Engineer: A leucine on a target loop touches three binder side chains at once. The target is a penicillin-binding C-terminal domain-containing protein from an Elusimicrobiota bacterium, possibly just one domain, and the binder is a nanobody.

Target: MLKTETKLMPATPRTETSVTIDYPRPNEKVNPGHYAIRITATEGTSSVLVSIDGGEFLHCRQDAGYWWFDWQASTGRHSVVAKTGDGLTETRARRFEVLNGNHN

Starting nanobody: QVQLQESGGGLVQAGGSLRLSCAASGSTSGINVMGWYRQAPGKEREFVAAIKRDGSTNYADSVKGRFTISRDNAKNTVYLQMNSLKPEDTAVYYCAVGVRGPTAKRYWGQGTQVTVSS

Backbone model:
Amino acid sequence: MLKTETKLMPATPRTETSVTIDYPRPNEKVNPGHYAIRITATEGTSSVLVSIDGGEFLHCRQDAGYWWFDWQASTGRHSVVAKTGDGLTETRARRFEVLNGNHN
Amino acid sequence: QVQLQESGGGLVQAGGSLRLSCAASGSTSGINVMGWYRQAPGKEREFVAAIKRDGSTNYADSVKGRFTISRDNAKNTVYLQMNSLKPEDTAVYYCAVGVRGPTAKRYWGQGTQVTVSS
């Protein structure tokens, strides 16, 4: 049986693109100030965007094998949605809360 | 998993029309975006059109005014009405869906051939 390695498609379903919000975790509590949202996307993804609190989708930067969005977190409950640039791969909202966490 | 089945491709004369359909089955409750891509021989796969659950649409510039995307959310089916077809529209057309979730995923159909003769 001949095998064409460079053109052999896997037998698994074609789910070649995925996007996951790594941080914040669901219902994570975050201190106010600078926070880096981290997103994992399938290798070869050309762009990733995030929307905070239903706002405009803004470009993430790519670094160290992840996608990042640097954000100045204000106190309150927030949500983040991530998507690929073509819009076809979009997460559900990830909810989290910004509050002072370690002082009494 | 989502499975996609395209239909409606074929051979048509330039200026003619075709209507593509793509039915989604399996774990379909999270589907939020459905769309079409196409790939001509020797070229990269390119975006054609997409439609969100709320009915908003997006089209590639090369097909605007000639192609219309629509969906039936109850049947989890997306349609592409292709009018004023040109030989340059000749390609394999792939259905694609985006599934929302904690991890968002995209699924592709097997493709259906559209051939437009001059």

Analyst: That is target Leu88, numbering each chain sequentially rather than by antibody convention. It meets binder Val33, Tyr37 and Arg106, while the binder's CDR3 loop forms backbone hydrogen bonds with target Thr17, Val19 and Arg92. All structures and binding outcomes here are computed predictions, not measurements.

Engineer: In the binder, Ala104 bonds to target Val19 and rests against Thr89, Glu90 and Thr91, while Arg106 forms a salt bridge with target Asp86. What about p.Ala104His with p.Arg106Ser?

Analyst: Computed binding goes down sharply, and no reliable pose emerges. Histidine may overcrowd alanine's space, though either substitution could contribute.

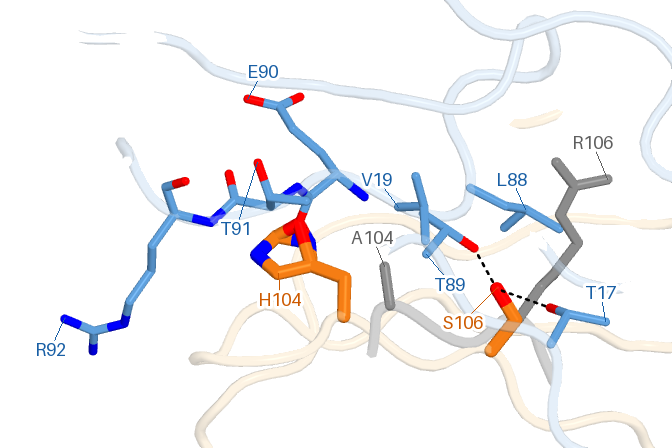
Binder p.Ala104His and p.Arg106Ser near target Val19 and Thr89, with old side chains gray, new ones orange and target residues blue. Dashes in these pictures mark polar contacts in a single prediction; the text follows the consensus of the predictions, so the two can differ.

Engineer: Gly98 grazes target Leu88, and Thr103 hydrogen-bonds to target Thr20. How do p.Gly98Glu and p.Thr103Phe fare?

Analyst: They score far below the start, without a dependable pose. Both add bulk, and phenylalanine lacks threonine's hydroxyl, either of which might matter.

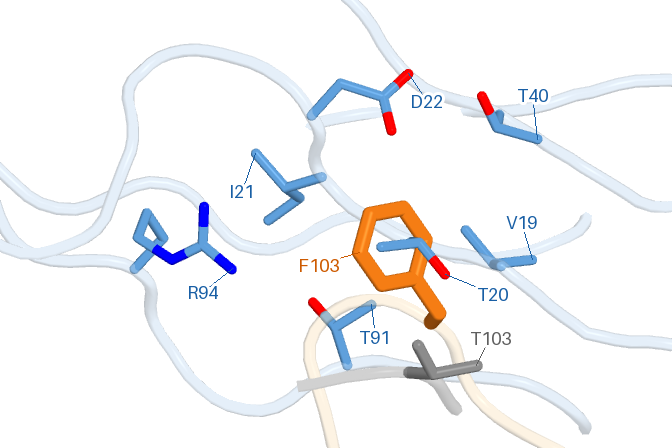
Binder p.Thr103Phe, overlaid on the earlier pose, near target Thr20 and Ile21.

Engineer: Pro102 lies against target Arg92. Suppose p.Pro102Leu accompanies p.Thr103Val?

Analyst: That is predicted to be harmful. Leu102 keeps the contact and adds a backbone hydrogen bond to target Thr20, but Val103 only skims that strand. Valine is about threonine's size, so the missing hydroxyl is a plausible cause.

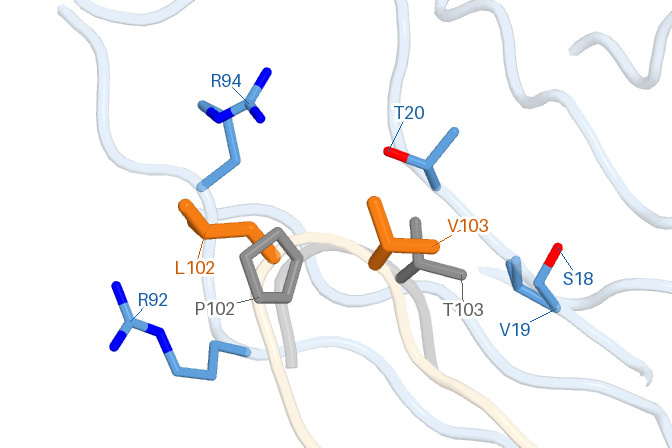
Binder p.Pro102Leu and p.Thr103Val near target Thr20 and Arg92.

Engineer: And p.Gly98Ala with p.Pro102Ile, beside target Leu88 and Arg92 respectively?

Analyst: Computed binding drops steeply. Ala98 brushes target Leu88 and Thr89, and Ile102 makes only glancing contacts. Replacing glycine and proline may alter the loop's preferred shape.

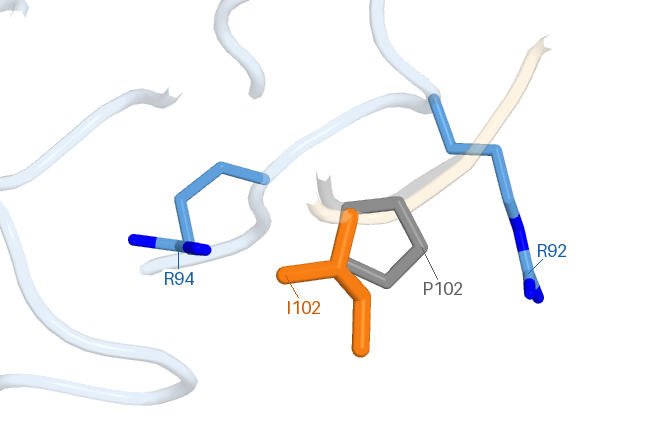
Binder p.Pro102Ile near target Arg92 and Arg94.

Engineer: Lys105 lightly touches target Thr17, Ser18 and Thr89. What happens with p.Gly98Asp and p.Lys105Gly?

Analyst: The variant scores far below the start and cannot be placed reliably. Aspartate may sit poorly beside hydrophobic target Leu88, or the new glycine may loosen the loop.

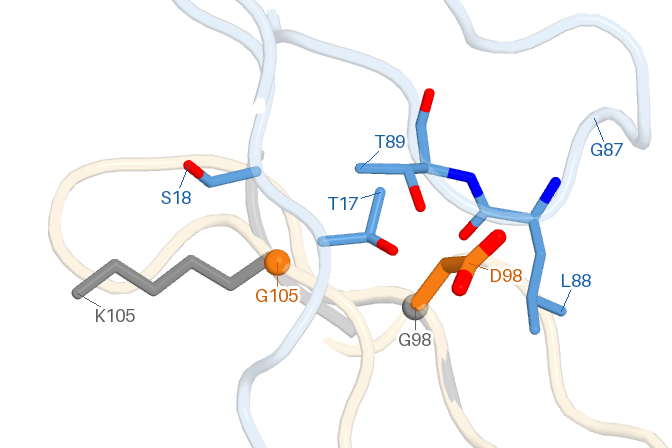
Binder p.Gly98Asp and p.Lys105Gly, overlaid on the earlier pose, near target Ser18 and Leu88.

Engineer: What of p.Gly98Leu with p.Ala104Ser, at the positions facing target Leu88 and Val19?

Analyst: The pair is predicted to be very harmful, leaving the pose uncertain. Leucine could suit a hydrophobic neighbour, so space at either position may be the problem.

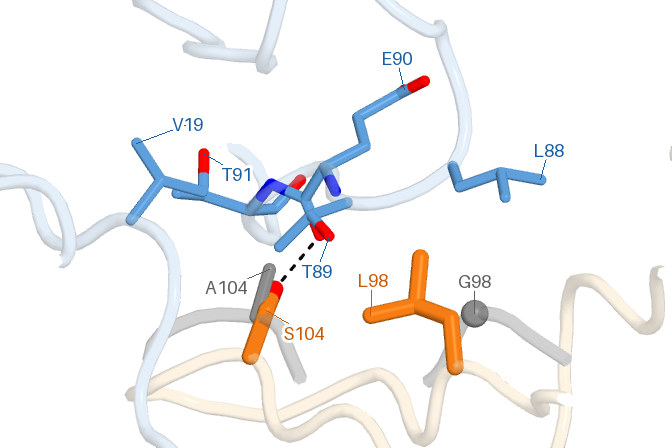
Binder p.Gly98Leu and p.Ala104Ser near target Leu88 and Val19.

Engineer: Arg100 leans on target Thr91 and Arg92. How about p.Arg100Lys with p.Ala104Gly?

Analyst: Together they are predicted to be harmless but no real gain, so the start remains the incumbent. Lys100 forms a salt bridge with target Glu90, while Gly104 keeps its backbone bond but loses alanine's packing. The effects may cancel.

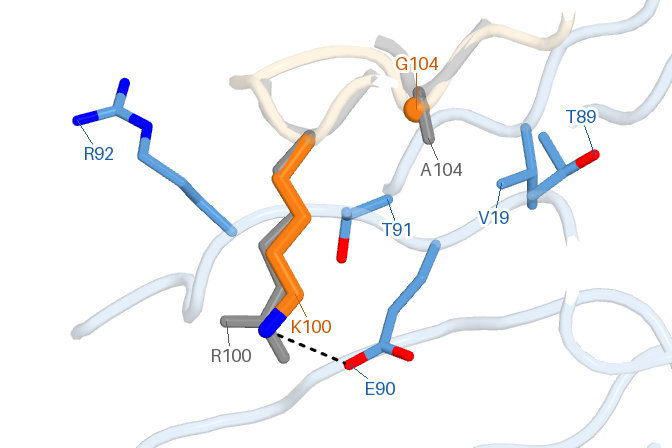
Binder p.Arg100Lys and p.Ala104Gly near target Glu90 and Val19.

Engineer: Take p.Lys105Arg with p.Arg106Ser. Lys105 makes little contact, whereas Arg106 engages target Thr17, Thr84, Asp86, Leu88 and Thr89.

Analyst: Computed binding goes up, and both substitutions carry forward. Arg105 gains a salt bridge with target Glu16. Ser106 gives up target Thr84 and Asp86 but keeps the rest, and binder Ala96 and Trp108 settle against target Leu88. These gains may outweigh the lost charge pair.

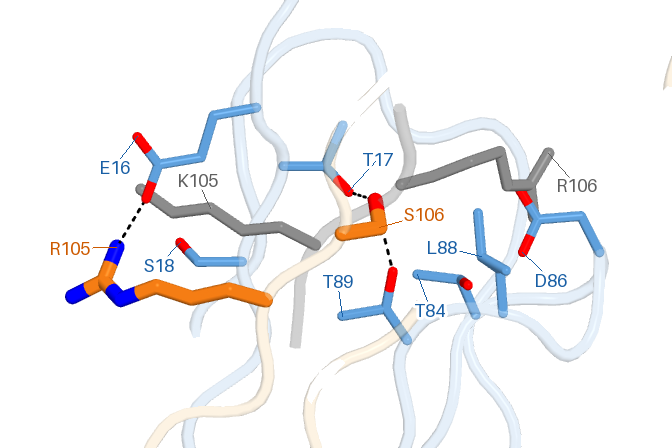
Binder p.Lys105Arg and p.Arg106Ser near target Glu16, Asp86 and Leu88.

Engineer: In this incumbent, Arg100 pairs with target Glu90, and Gly101 bonds to target Arg92's backbone. What do p.Arg100Gln and p.Gly101Phe do?

Analyst: They score below it. The pose shifts: Gln100 bonds to target Thr91's backbone, Phe101 merely rests against target Arg92, and Thr103 loses its bond to target Thr20. The new contacts probably fail to repay the lost salt bridge and hydrogen bonds.

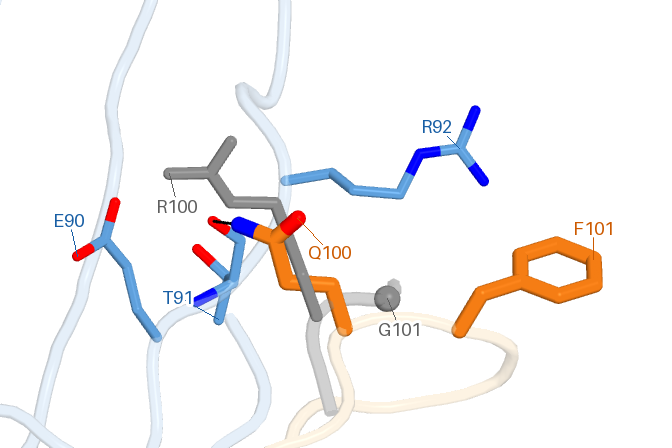
Binder p.Arg100Gln and p.Gly101Phe near target Glu90, Thr91 and Arg92.

Engineer: Ser106 bonds to target Thr17 and Thr89 and, like Gly98, adjoins target Leu88. What about p.Gly98Ala with p.Ser106Asn?

Analyst: Computed binding goes far down, with no trustworthy pose. Crowding around that leucine is one possibility.

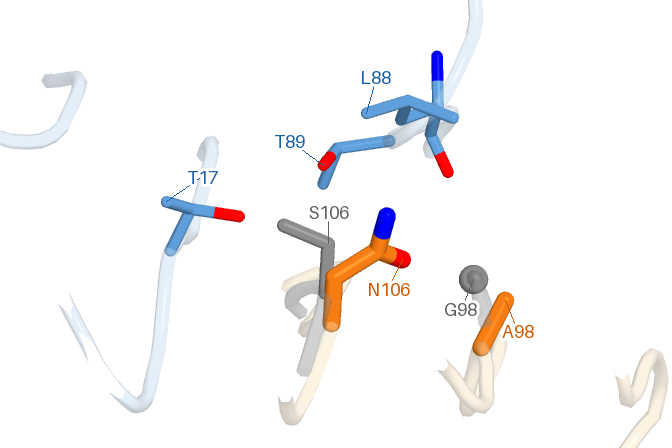
Binder p.Gly98Ala and p.Ser106Asn near target Thr17, Leu88 and Thr89.

Engineer: And p.Gly98Ser with p.Gly101Ser, replacing the glycines beside target Leu88 and Arg92?

Analyst: That scores far below the incumbent, and its placement is unresolved. One or both positions may need glycine's small size or backbone freedom.

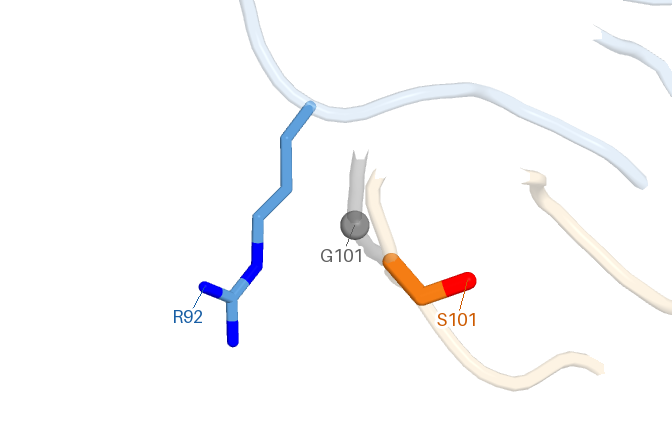
Binder p.Gly101Ser near target Arg92.

Engineer: Consider p.Arg100Tyr with p.Ser106Thr, changing the partners of target Glu90 and Thr89.

Analyst: The prediction is strongly harmful. Thr106 retains serine's contacts, while Tyr100 lies against target Thr91 and Arg92 without the salt bridge. Losing the charge may matter, but the contacts hardly explain so large a drop.

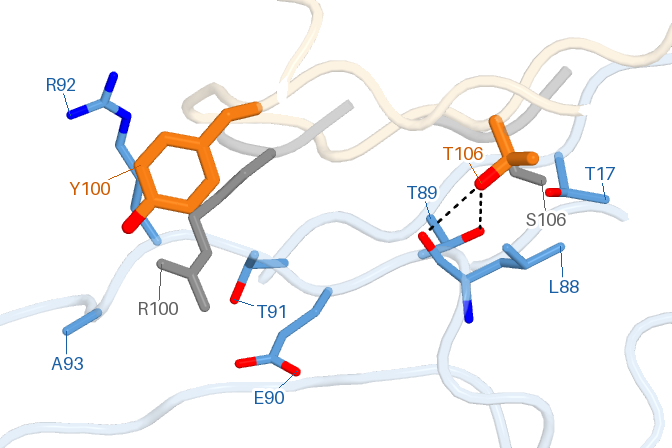
Binder p.Arg100Tyr and p.Ser106Thr near target Thr89, Glu90 and Arg92.

Engineer: Pro102 now only brushes target Val19, Thr20, Thr91 and Arg92, and Tyr107 rests on target Glu16. What follows from p.Pro102Glu and p.Tyr107Leu?

Analyst: This variant scores above the incumbent and replaces it. Glu102 forms a salt bridge with target Arg94, and Leu107 meets target Thr15, though packing is lost between Ala96 and target Leu88, and between Trp108 and target Arg14. The added charge pair plausibly helps, but neither substitution appears alone.

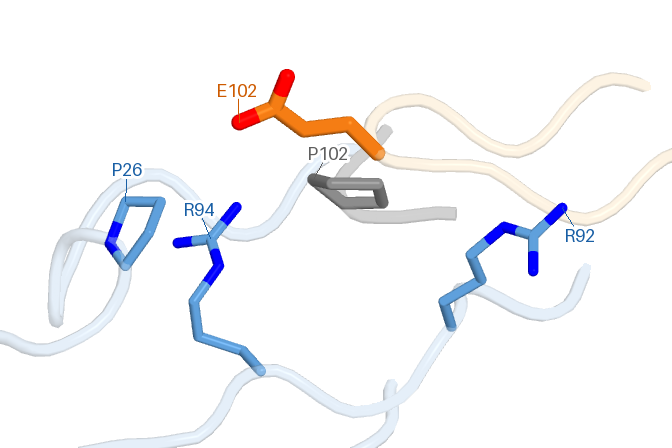
Binder p.Pro102Glu near target Arg92 and Arg94.

Engineer: Ala104 keeps its original contacts, and Ser106 now bonds to the backbone of target Glu16 and Thr17. How do p.Ala104Leu and p.Ser106Arg compare?

Analyst: Computed binding falls heavily, and no convincing pose appears. Arginine fits at 106 in the starting design, so suspicion leans toward leucine's bulk.

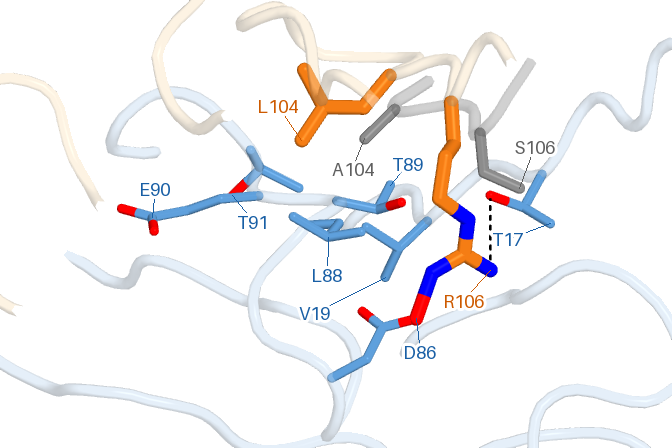
Binder p.Ala104Leu and p.Ser106Arg near target Val19, Asp86 and Thr89.

Engineer: Arg100 now rests on target Thr91, and Gly98 still grazes target Leu88. What about p.Gly98Val with p.Arg100Leu?

Analyst: They score far below the incumbent. Without a credible pose, crowding at 98 and lost charge at 100 are only guesses.

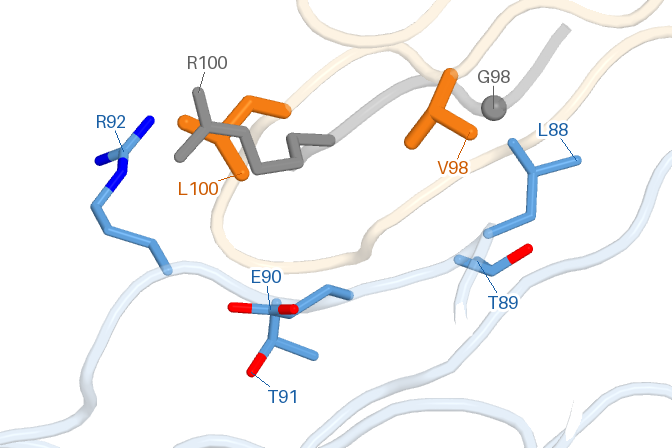
Binder p.Gly98Val and p.Arg100Leu near target Leu88 and Thr91.

Engineer: And p.Gly98Lys with p.Ser106Met, replacing two neighbours of target Leu88?

Analyst: Computed binding goes down greatly. The pose moves, with Lys98 scarcely reaching that leucine and Met106 keeping only its backbone bond to target Thr17. Trp108 gains a backbone bond to target Thr15, but binder Val33, Tyr37 and Gly101 lose their holds on target Leu88, Asp86 and Arg92, respectively. The longer side chains may displace the binder.

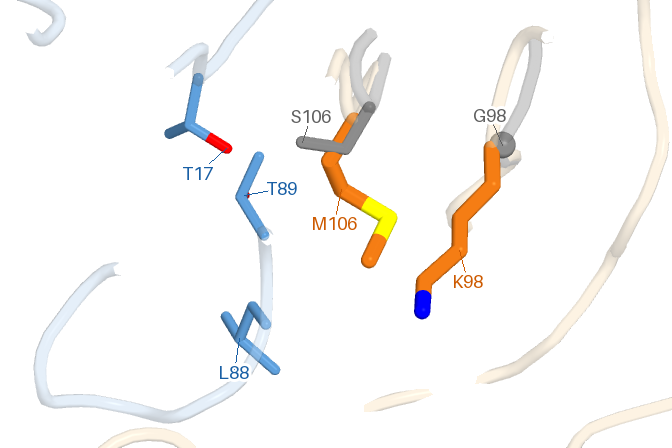
Binder p.Gly98Lys and p.Ser106Met near target Thr17 and Leu88, with the old binder overlaid on the new pose.

Engineer: Which design comes out best overall?

Analyst: The one carrying p.Pro102Glu, p.Lys105Arg, p.Arg106Ser and p.Tyr107Leu, whose predicted binding is far above the start's.

Final nanobody: QVQLQESGGGLVQAGGSLRLSCAASGSTSGINVMGWYRQAPGKEREFVAAIKRDGSTNYADSVKGRFTISRDNAKNTVYLQMNSLKPEDTAVYYCAVGVRGETARSLWGQGTQVTVSS

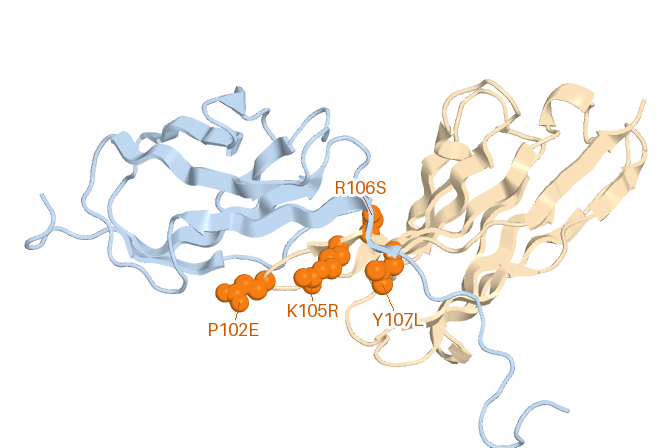
The final complex, with the target pale blue, the binder pale orange and the substituted side chains as orange spheres.

Engineer: What does this target want from a binder?

Analyst: The predictions favor a CDR3 that pairs backbone to backbone: Gly101 with target Arg92, Ala104 with target Val19, and Ser106 with target Glu16 and Thr17. Binder Val33, Tyr37 and Trp108 surround target Leu88, and the hydroxyl-bearing Tyr37 and Thr103 bond to target Asp86 and Thr20, respectively.

They also favor a positive residue at binder position 100, arginine at 105 together with serine at 106, and glutamate at 102, facing target Arg94, together with leucine at 107. Arg105 and Leu107 both end up against target Thr15, while binder Arg45 supplies the salt bridge to target Glu16.

They argue against replacing binder Gly98 or Gly101, enlarging Ala104, or removing Thr103's hydroxyl. Every variant doing so scores lower, although the substitutions always come in pairs, so each single-position preference remains an inference.